Side-chain replacements in a nanobody against ribosome-binding factor A

Target, ribosome-binding factor A from Nitrospirota: MSFAVQEYKRTNRIGDQIKMEVADILTTKIRDPRIGFVTVTSVEVSDDLKHAKIFVTVQKDQDAKQAFMGLRKATGFVRAELSRRLQIRRVPEVAFLPDESTEKISHILDLLDRIEKEKR

Starting nanobody: QVQLQESGGGLVQAGGSLTLSCAVSGLISSLGFTGWFRQAPGKEREFVAAIRARRGNTYYTDSVKGRFTISRDNAKNTVFLQMNSLKPEDTAVYYCAAIFKFYNLVTGLKIELEYWGQGTQVTVSS

This is the structural model for those sequences.
């Protein structure tokens, strides 16, 4: 209770910044077509700030294995770019992981886009 | 840094009205959607309403059509949910959510970022 609203942890702030910067890095600096269309749903930074888990969903009509191969290949570059952009002493190791959660905004947006296209 | 700040929740009698607000800061030029979701105790979070940032198209779940209206203040990047004719089954924590969209025109790569607010409680008493 007292921790969620007022006491936004430093790791959450770093995670939010990483989330923003990763979107820009992937869209402007990465040329791997395997990644395609992905949604970054959350970033979790370990308490010691050494690791960052970037949770991703991949568009359902896309080869998820190829997308994660592309993301995995990009991790070194992404970390290097983060070190240039973040104002922190040590940049976390980065890993892209599938988001296994069941309720996602991306599923709802797919429905809304389908409804608009069909004009129901 | 992106922030979604909800306000306007509270206790209201059945048949009453409430207006929720969600102020969005950061990445405004990339904002694609803002919307509302709700979660009642013991239930899964469900979609309520959404508005497309550029075109302003609105979408509603069936149970709130005609009673709820989503709108946006052009000047302040604030999205409102006007809730009228409230029923006890509308009782829930209401979450603002946003999708930010990024494109690479050369590669066709598309990245979306998903953000959630902290939630605001709405309680409708009978």
């Amino acid at each position: 209770m007292s921790f969620a609203v007022q006491e936004y942890k430093r790791t959450n702030r770093i995670g939010d910044q990483i989330k923003m910067e990763v979107a820009d890095i992937l869209t402007t600096k990465i040329r791997d077509p395997r990644i395609g269309f992905v949604t970054v749903t959350s970033v979790e930074v370990s308490d010691d700030l050494k690791h960052a888990k970037i949770f991703v969903t991949v568009q359902k009509d896309q080869d998820a294995k190829q997308a994660f191969m592309g993301l995995r290949k990009a991790t070194g570059f992404v970390r290097a770019e983060l070190s240039r952009r973040l104002q922190i002493r040590r940049v976390p190791e980065v890993a892209f992981l599938p988001d296994e959660s069941t309720e996602k905004i991306s599923h709802i947006l797919d429905l809304l886009d389908r409804i608009e296209k069909e004009k129901r | 840094q992106v922030q979604l700040q909800e306000s306007g929740g509270g206790l209201v009698q059945a048949g009453g009205s409430l207006t929720l607000s969600c102020a969005v800061s950061g990445l405004i030029s990339s904002l694609g959607f803002t919307g509302w979701f709700r979660q009642a105790p013991g239930k899964e979070r469900e979609f309520v309403a959404a508005i497309r940032a550029r075109r302003g198209n609105t979408y509603y779940t069936d149970s709130v059509k005609g009673r709820f209206t989503i709108s946006r203040d052009n000047a302040k990047n604030t999205v409102f949910l006007q809730m009228n004719s409230l029923k006890p089954e509308d009782t829930a924590v209401y979450y603002c959510a946003a999708i930010f969209k990024f494109y690479n025109l050369v590669t066709g790569l598309k990245i979306e970022l998903e953000y959630w607010g902290q939630g605001t409680q709405v309680t409708v008493s009978s």

The site comprised a target strand, Phe37 to Thr41, and helical surfaces around Lys19 to Thr27 and Ile105 to Glu116. The nanobody's third binding loop, CDR3, paired with the strand, while CDR2 and the framework met the latter helix. Numbering is sequential along each chain, and residues belong to the binder unless labeled as the target's. All structures and binding effects here were computed, so read them as predictions rather than measurements.

1. Ala50→Ser + Arg52→Leu + Tyr59→Phe changed CDR2. Ala50 had no stable contact, Arg52 formed a salt bridge with target Asp113, and Tyr59 lay against target Leu112 and Glu116. The design ranked far below the starting incumbent and gave no reliable pose, possibly because the charge pair was lost.

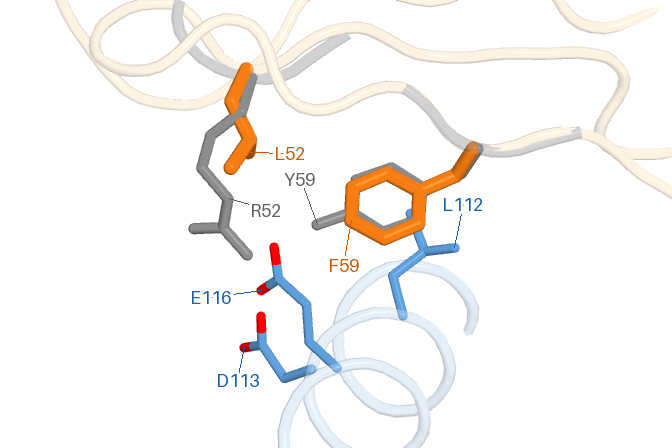
Tyr59→Phe + Arg52→Leu overlaid on the earlier pose near target Leu112, Asp113 and Glu116, with old side chains gray, new ones orange and target residues blue. Here and below, any dashes link polar atoms that lie close in one sampled model; the text counts only contacts that most of the models share.

2. Glu112→Leu + Leu113→Val altered the CDR3 strand, where Glu112 rested on target Phe37 and Thr39, and Leu113 on target Lys19, Ala23 and Val40. The pair was predicted to destabilize the complex greatly. No dependable pose emerged, but valine may have been too short to fill leucine's place.

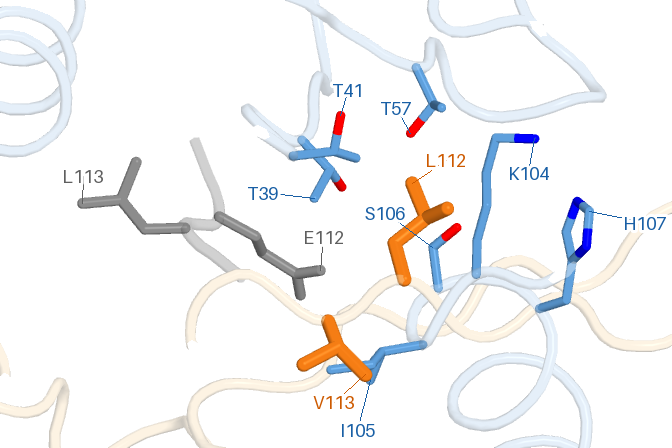
Glu112→Leu + Leu113→Val overlaid on the earlier pose, with target Thr39, Thr41 and Ile105.

3. Arg52→Pro + Phe102→Lys + Tyr103→Trp involved the bridge to target Asp113 and two CDR3 rings: Phe102 covered target Ala23 and Thr27, while Tyr103 grazed that threonine. This design ranked far lower and could not be placed confidently. Proline may have distorted CDR2, and lysine probably suited the largely nonpolar patch poorly.

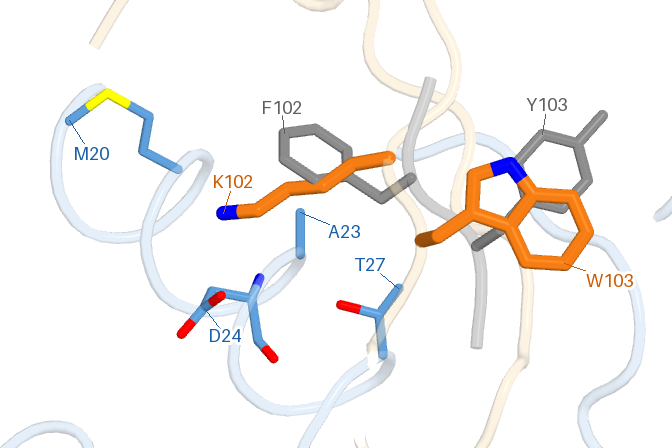
Tyr103→Trp + Phe102→Lys overlaid on the earlier pose near target Ala23 and Thr27.

4. Phe33→His + Phe102→Trp + Lys110→Arg + Tyr115→Asp replaced residues touching, respectively, target Leu109, Ala23 and Thr27, Phe37, and Lys19. Strong destabilization was predicted. Without a credible pose, contacts could not explain the result.

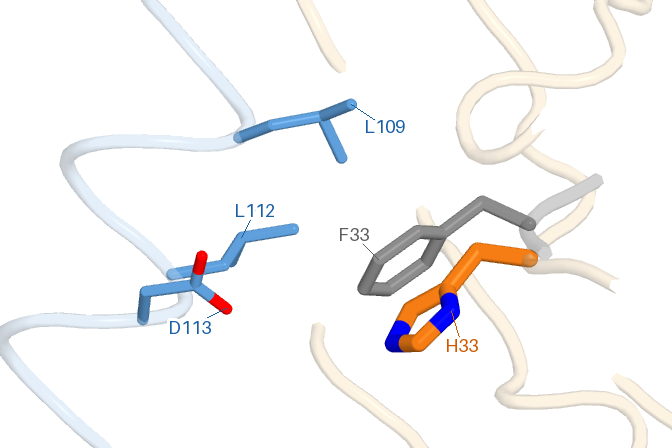
Phe33→His overlaid on the earlier pose near target Leu109, Leu112 and Asp113.

5. Ser30→Arg + Tyr103→Pro + Glu114→Leu spanned CDR1 and CDR3. Ser30 had no regular partner, Tyr103 brushed target Thr27, and Glu114 lay against target Thr41 and Ile105. The design ranked far higher and became the incumbent. In a shifted pose, Leu114 retained target Thr41 and the backbone hydrogen bonds to target Lys19 and Val40, while Arg30 and Pro103 made only glancing contacts. Leu113 gained target Met20, and Phe33 left target Leu109. Removing a charge from partly nonpolar surroundings may have helped, though no replacement was tested alone.

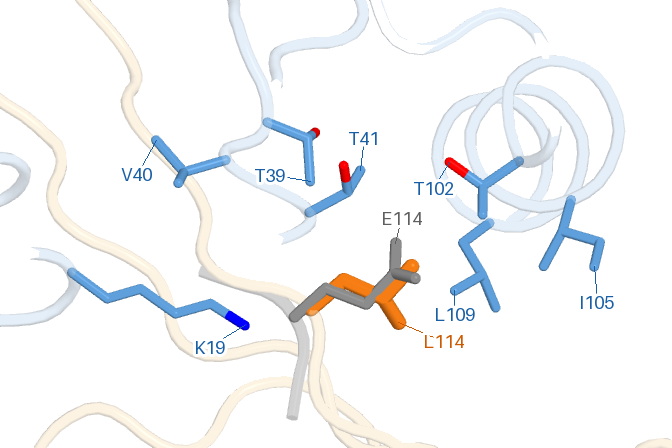
Glu114→Leu beside target Lys19, Val40, Thr41 and Ile105.

6. Leu27→Val + Glu112→Trp + Leu114→Asn changed a CDR1 contact with target Met20 and strand contacts with target Phe37, Thr39 and Thr41. It ranked far below the incumbent. Val27 kept its partner and Trp112 additionally reached target Leu109 and Asp113, but Asn114 lost target Thr41. A polar residue at 114 may have cost more than tryptophan added.

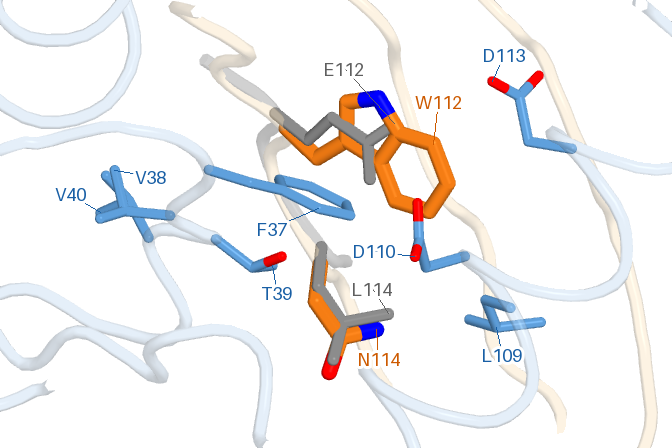
Glu112→Trp + Leu114→Asn near target Phe37, Thr39, Leu109 and Asp113.

7. Before Arg52→Ser + Leu113→Ser + Leu114→Asp, Arg52 leaned on target Glu116, Leu113 sat among target Lys19, Met20, Ala23 and Val40, and Leu114 met target Thr41. The replacements were predicted to destabilize the complex severely. No trustworthy pose remained, plausibly because two polar residues stripped the strand of hydrophobic support.

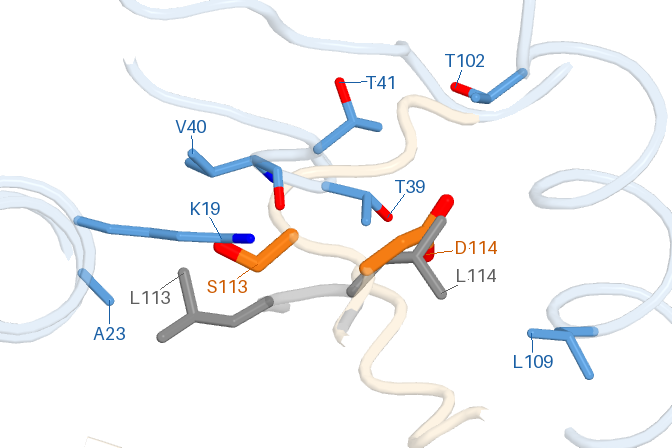
Leu114→Asp + Leu113→Ser overlaid on the earlier pose near target Lys19, Ala23 and Val40.

8. Ile99→Gly + Tyr115→Pro altered both ends of CDR3, which touched target Leu109 and Lys19, respectively. The design ranked much lower, and its placement was uncertain. Glycine removes a side chain and proline restricts the backbone, so both packing and loop shape may have suffered.

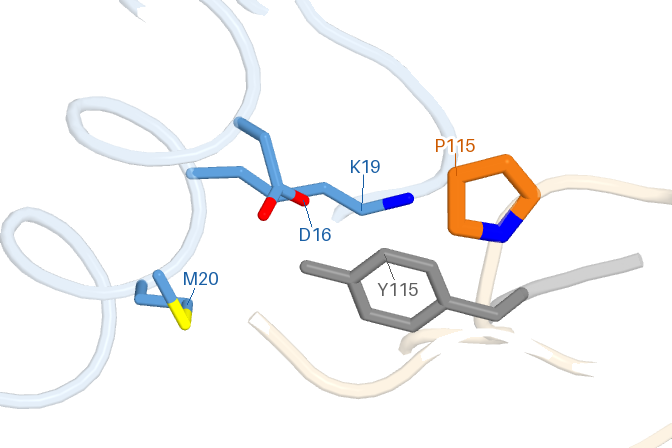
Tyr115→Pro overlaid on the earlier pose near target Asp16, Lys19 and Met20.

9. Pro103→Arg + Glu112→Ser + Leu114→Ile replaced a light contact with target Thr27 and the packing along target Phe37, Thr39 and Thr41. A large destabilization was predicted. Arg103 stayed peripheral, Ser112 lost target Phe37, and Ile114 traded target Thr41 for target Thr39 and Leu109. Isoleucine's branching near the backbone may have fitted less well, although Phe102 also lost a hydrogen bond to target Thr27.

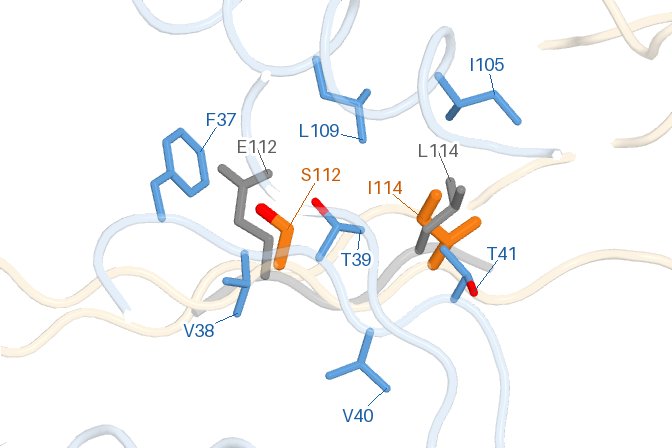
Leu114→Ile + Glu112→Ser beside target Phe37, Thr39, Thr41 and Leu109.

10. Asn57→Tyr + Tyr59→His + Lys101→Asn + Phe102→Asn spanned CDR2 and CDR3. Asn57 lacked a steady partner, Tyr59 touched target Leu112, Lys101 bridged to target Asp113, and Phe102 covered target Ala23, Asp24 and Thr27. The design ranked far lower. Tyr57 reached target Lys119 and His59 added target Ile115, but Asn101 disengaged and Asn102 kept only target Thr27. Those losses apparently outweighed the gains, including new salt bridges elsewhere.

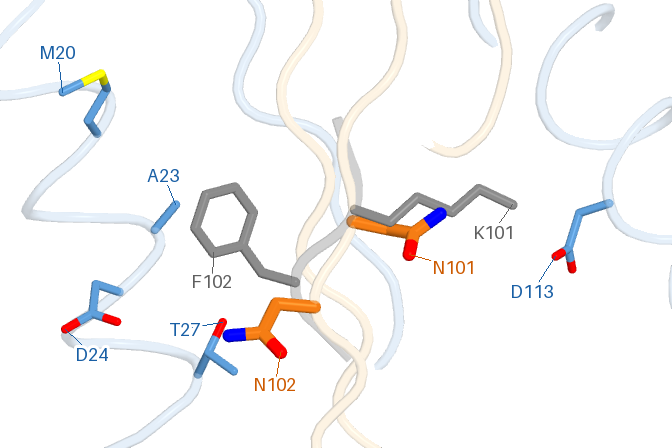
Phe102→Asn + Lys101→Asn near target Ala23, Asp24, Thr27 and Asp113.

11. Phe33→Ile + Pro103→Asp replaced a CDR1 ring that by then had no consistent contact and a proline that skimmed target Thr27. The pair was predicted to stabilize the complex and was carried forward. Ile33 settled against target Leu109 and Leu112, Asp103 remained marginal, and Glu112 gained a hydrogen bond to target Thr39. An aliphatic side chain may have fitted this helix face better, though its effect was not isolated.

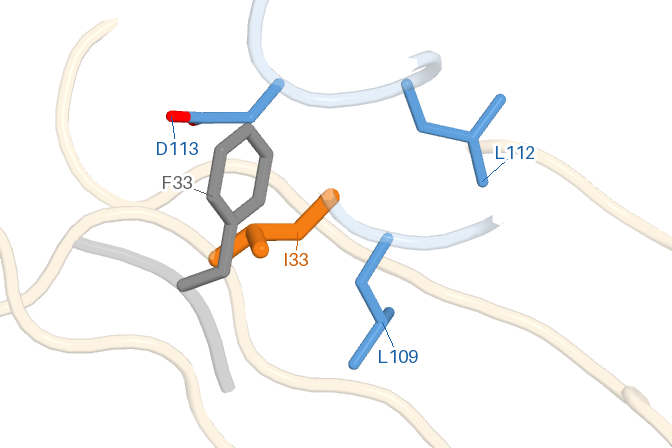
Phe33→Ile beside target Leu109, Leu112 and Asp113.

12. Ile33→Leu + Tyr59→Arg + Leu109→Ser + Glu112→Lys involved all three loops. Ile33 touched target Leu109 and Leu112, Tyr59 met target Leu112 and Ile115, and binder Leu109 lay on target Ile35 and Gly36. Glu112, on the paired strand, sat near the like charges of target Asp110 and Asp113. Ranking higher, this design became the incumbent. Lys112 formed salt bridges with both aspartates and preserved the strand pairing. Ser109 hydrogen-bonded to the backbone of target Gly36, Arg59 kept tyrosine's partners, and Leu33 made lighter contact. Turning repulsion into attraction was a likely contributor among the four changes.

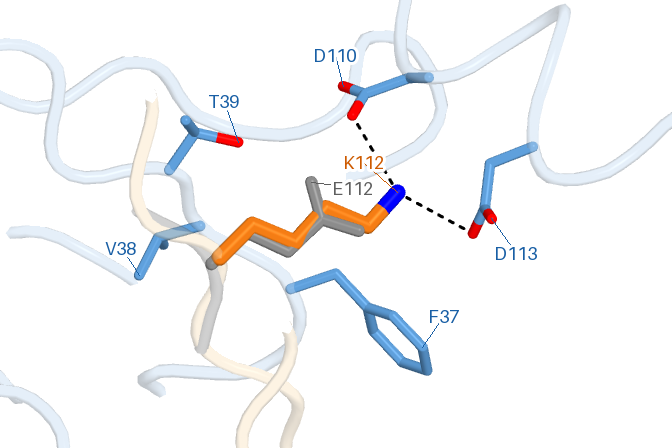
Glu112→Lys near target Thr39, Asp110 and Asp113.

13. Phe102→Val + Thr107→Tyr + Lys110→Phe changed CDR3 residues lying, respectively, on the target's Ala23 patch, its Arg31 and Pro33, and its Phe37. The result ranked much lower. Val102 lost target Asp24, Tyr107 exchanged target Pro33 for target Thr28, and Phe110 kept lysine's contacts. Asn104 lost its hydrogen bonds to the target backbone, suggesting a disturbed loop tip.

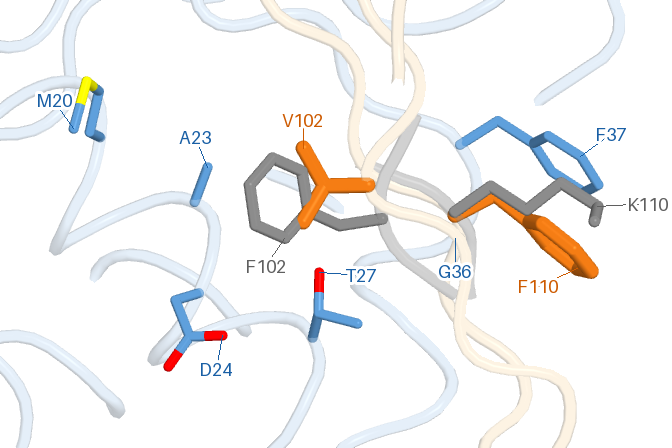
Lys110→Phe + Phe102→Val near target Ala23, Thr27, Gly36 and Phe37.

14. Asn57→His + Gly108→Met replaced residues that only brushed target Glu116 and Phe37, respectively. The ranking was essentially unchanged, and the incumbent stayed. His57 grazed target Lys119 and Met108 grazed target Phe37, so both positions probably lay too near the rim to matter much.

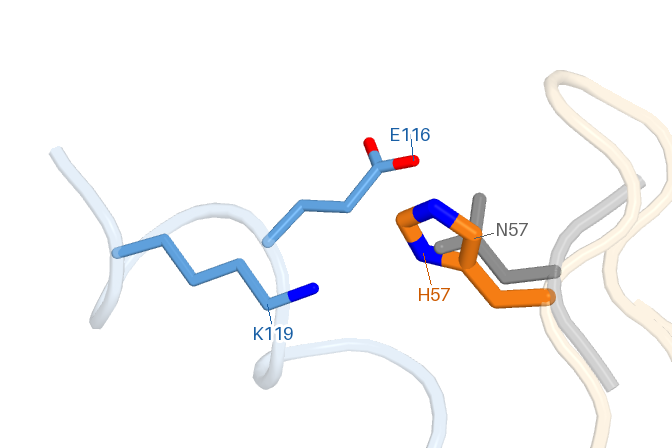
Asn57→His beside target Glu116 and Lys119.

15. Before Leu27→Val + Asn104→Tyr + Lys112→Val + Leu113→Val, both leucines touched target Met20, Asn104 bonded to the backbone of target Leu26 and Ile30, and Lys112 bridged the target aspartates. The set was predicted to destabilize the complex greatly. The pose moved, leaving Val27 and Tyr104 with faint contacts. Val112 faced target Ala23 and Leu26, while Val113 took over pairing with target Val38. The strand appeared to have slipped out of register, forfeiting the salt bridges.

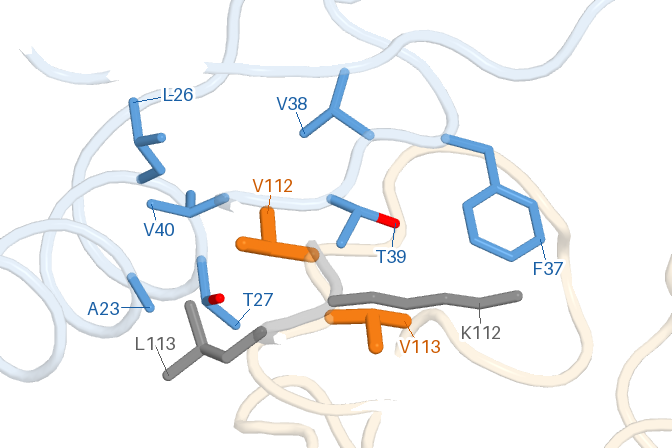
Lys112→Val + Leu113→Val near target Ala23, Leu26, Phe37 and Val38.

16. Asp103→Tyr + Asn104→Ala + Leu114→Ile + Tyr115→Arg changed two residues beside target Thr27 and two resting on target Thr41 and Lys19. This design ranked far lower. Tyr103 stayed marginal and Arg115 gained a salt bridge with target Asp16, but Ala104 lacked asparagine's hydrogen bonds and Ile114 again left target Thr41. The new charge pair probably could not repay those losses.

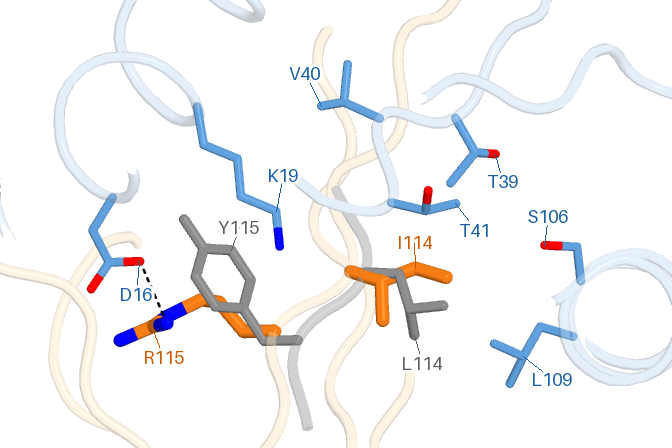
Leu114→Ile + Tyr115→Arg near target Asp16, Lys19, Thr39 and Thr41.

Design 12 was the best overall and ranked far above the start. It carried Ser30→Arg + Phe33→Leu + Tyr59→Arg + Tyr103→Asp + Leu109→Ser + Glu112→Lys + Glu114→Leu.

Final nanobody: QVQLQESGGGLVQAGGSLTLSCAVSGLISRLGLTGWFRQAPGKEREFVAAIRARRGNTRYTDSVKGRFTISRDNAKNTVFLQMNSLKPEDTAVYYCAAIFKFDNLVTGSKIKLLYWGQGTQVTVSS

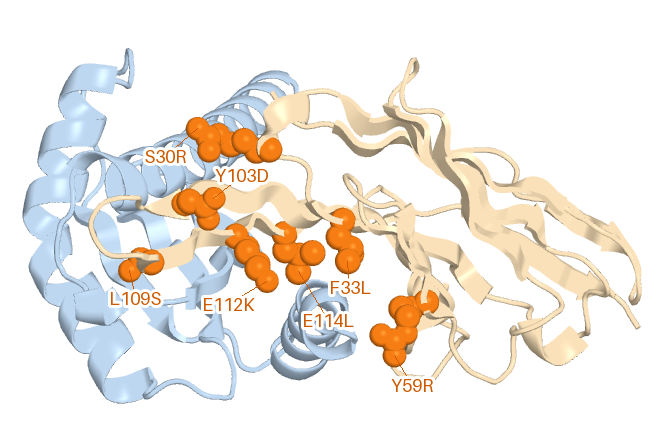
The final complex, with the target pale blue, the binder pale orange and side chains differing from the start as orange spheres.

The predictions favored a CDR3 strand, positions 110 to 114, paired with the backbone of target Gly36, Val38 and Val40. Its preferred side chains were hydrophobic at Ile111, Leu113 and Leu114, and positive at 112, facing target Asp110 and Asp113. Support came from Lys101 beside target Asp113, aromatic Phe102 over target Ala23, the hydrogen-bonding amide of Asn104, and an aliphatic residue at 33. Framework aromatics Phe37, Phe47 and Trp116 covered the target helix around its Ile105.

Because replacements came in groups, these individual preferences remain inferences. The predictions disfavored designs that shortened Leu113, put polar residues or isoleucine at 114, or gave up Phe102 or Asn104, even when new salt bridges formed elsewhere.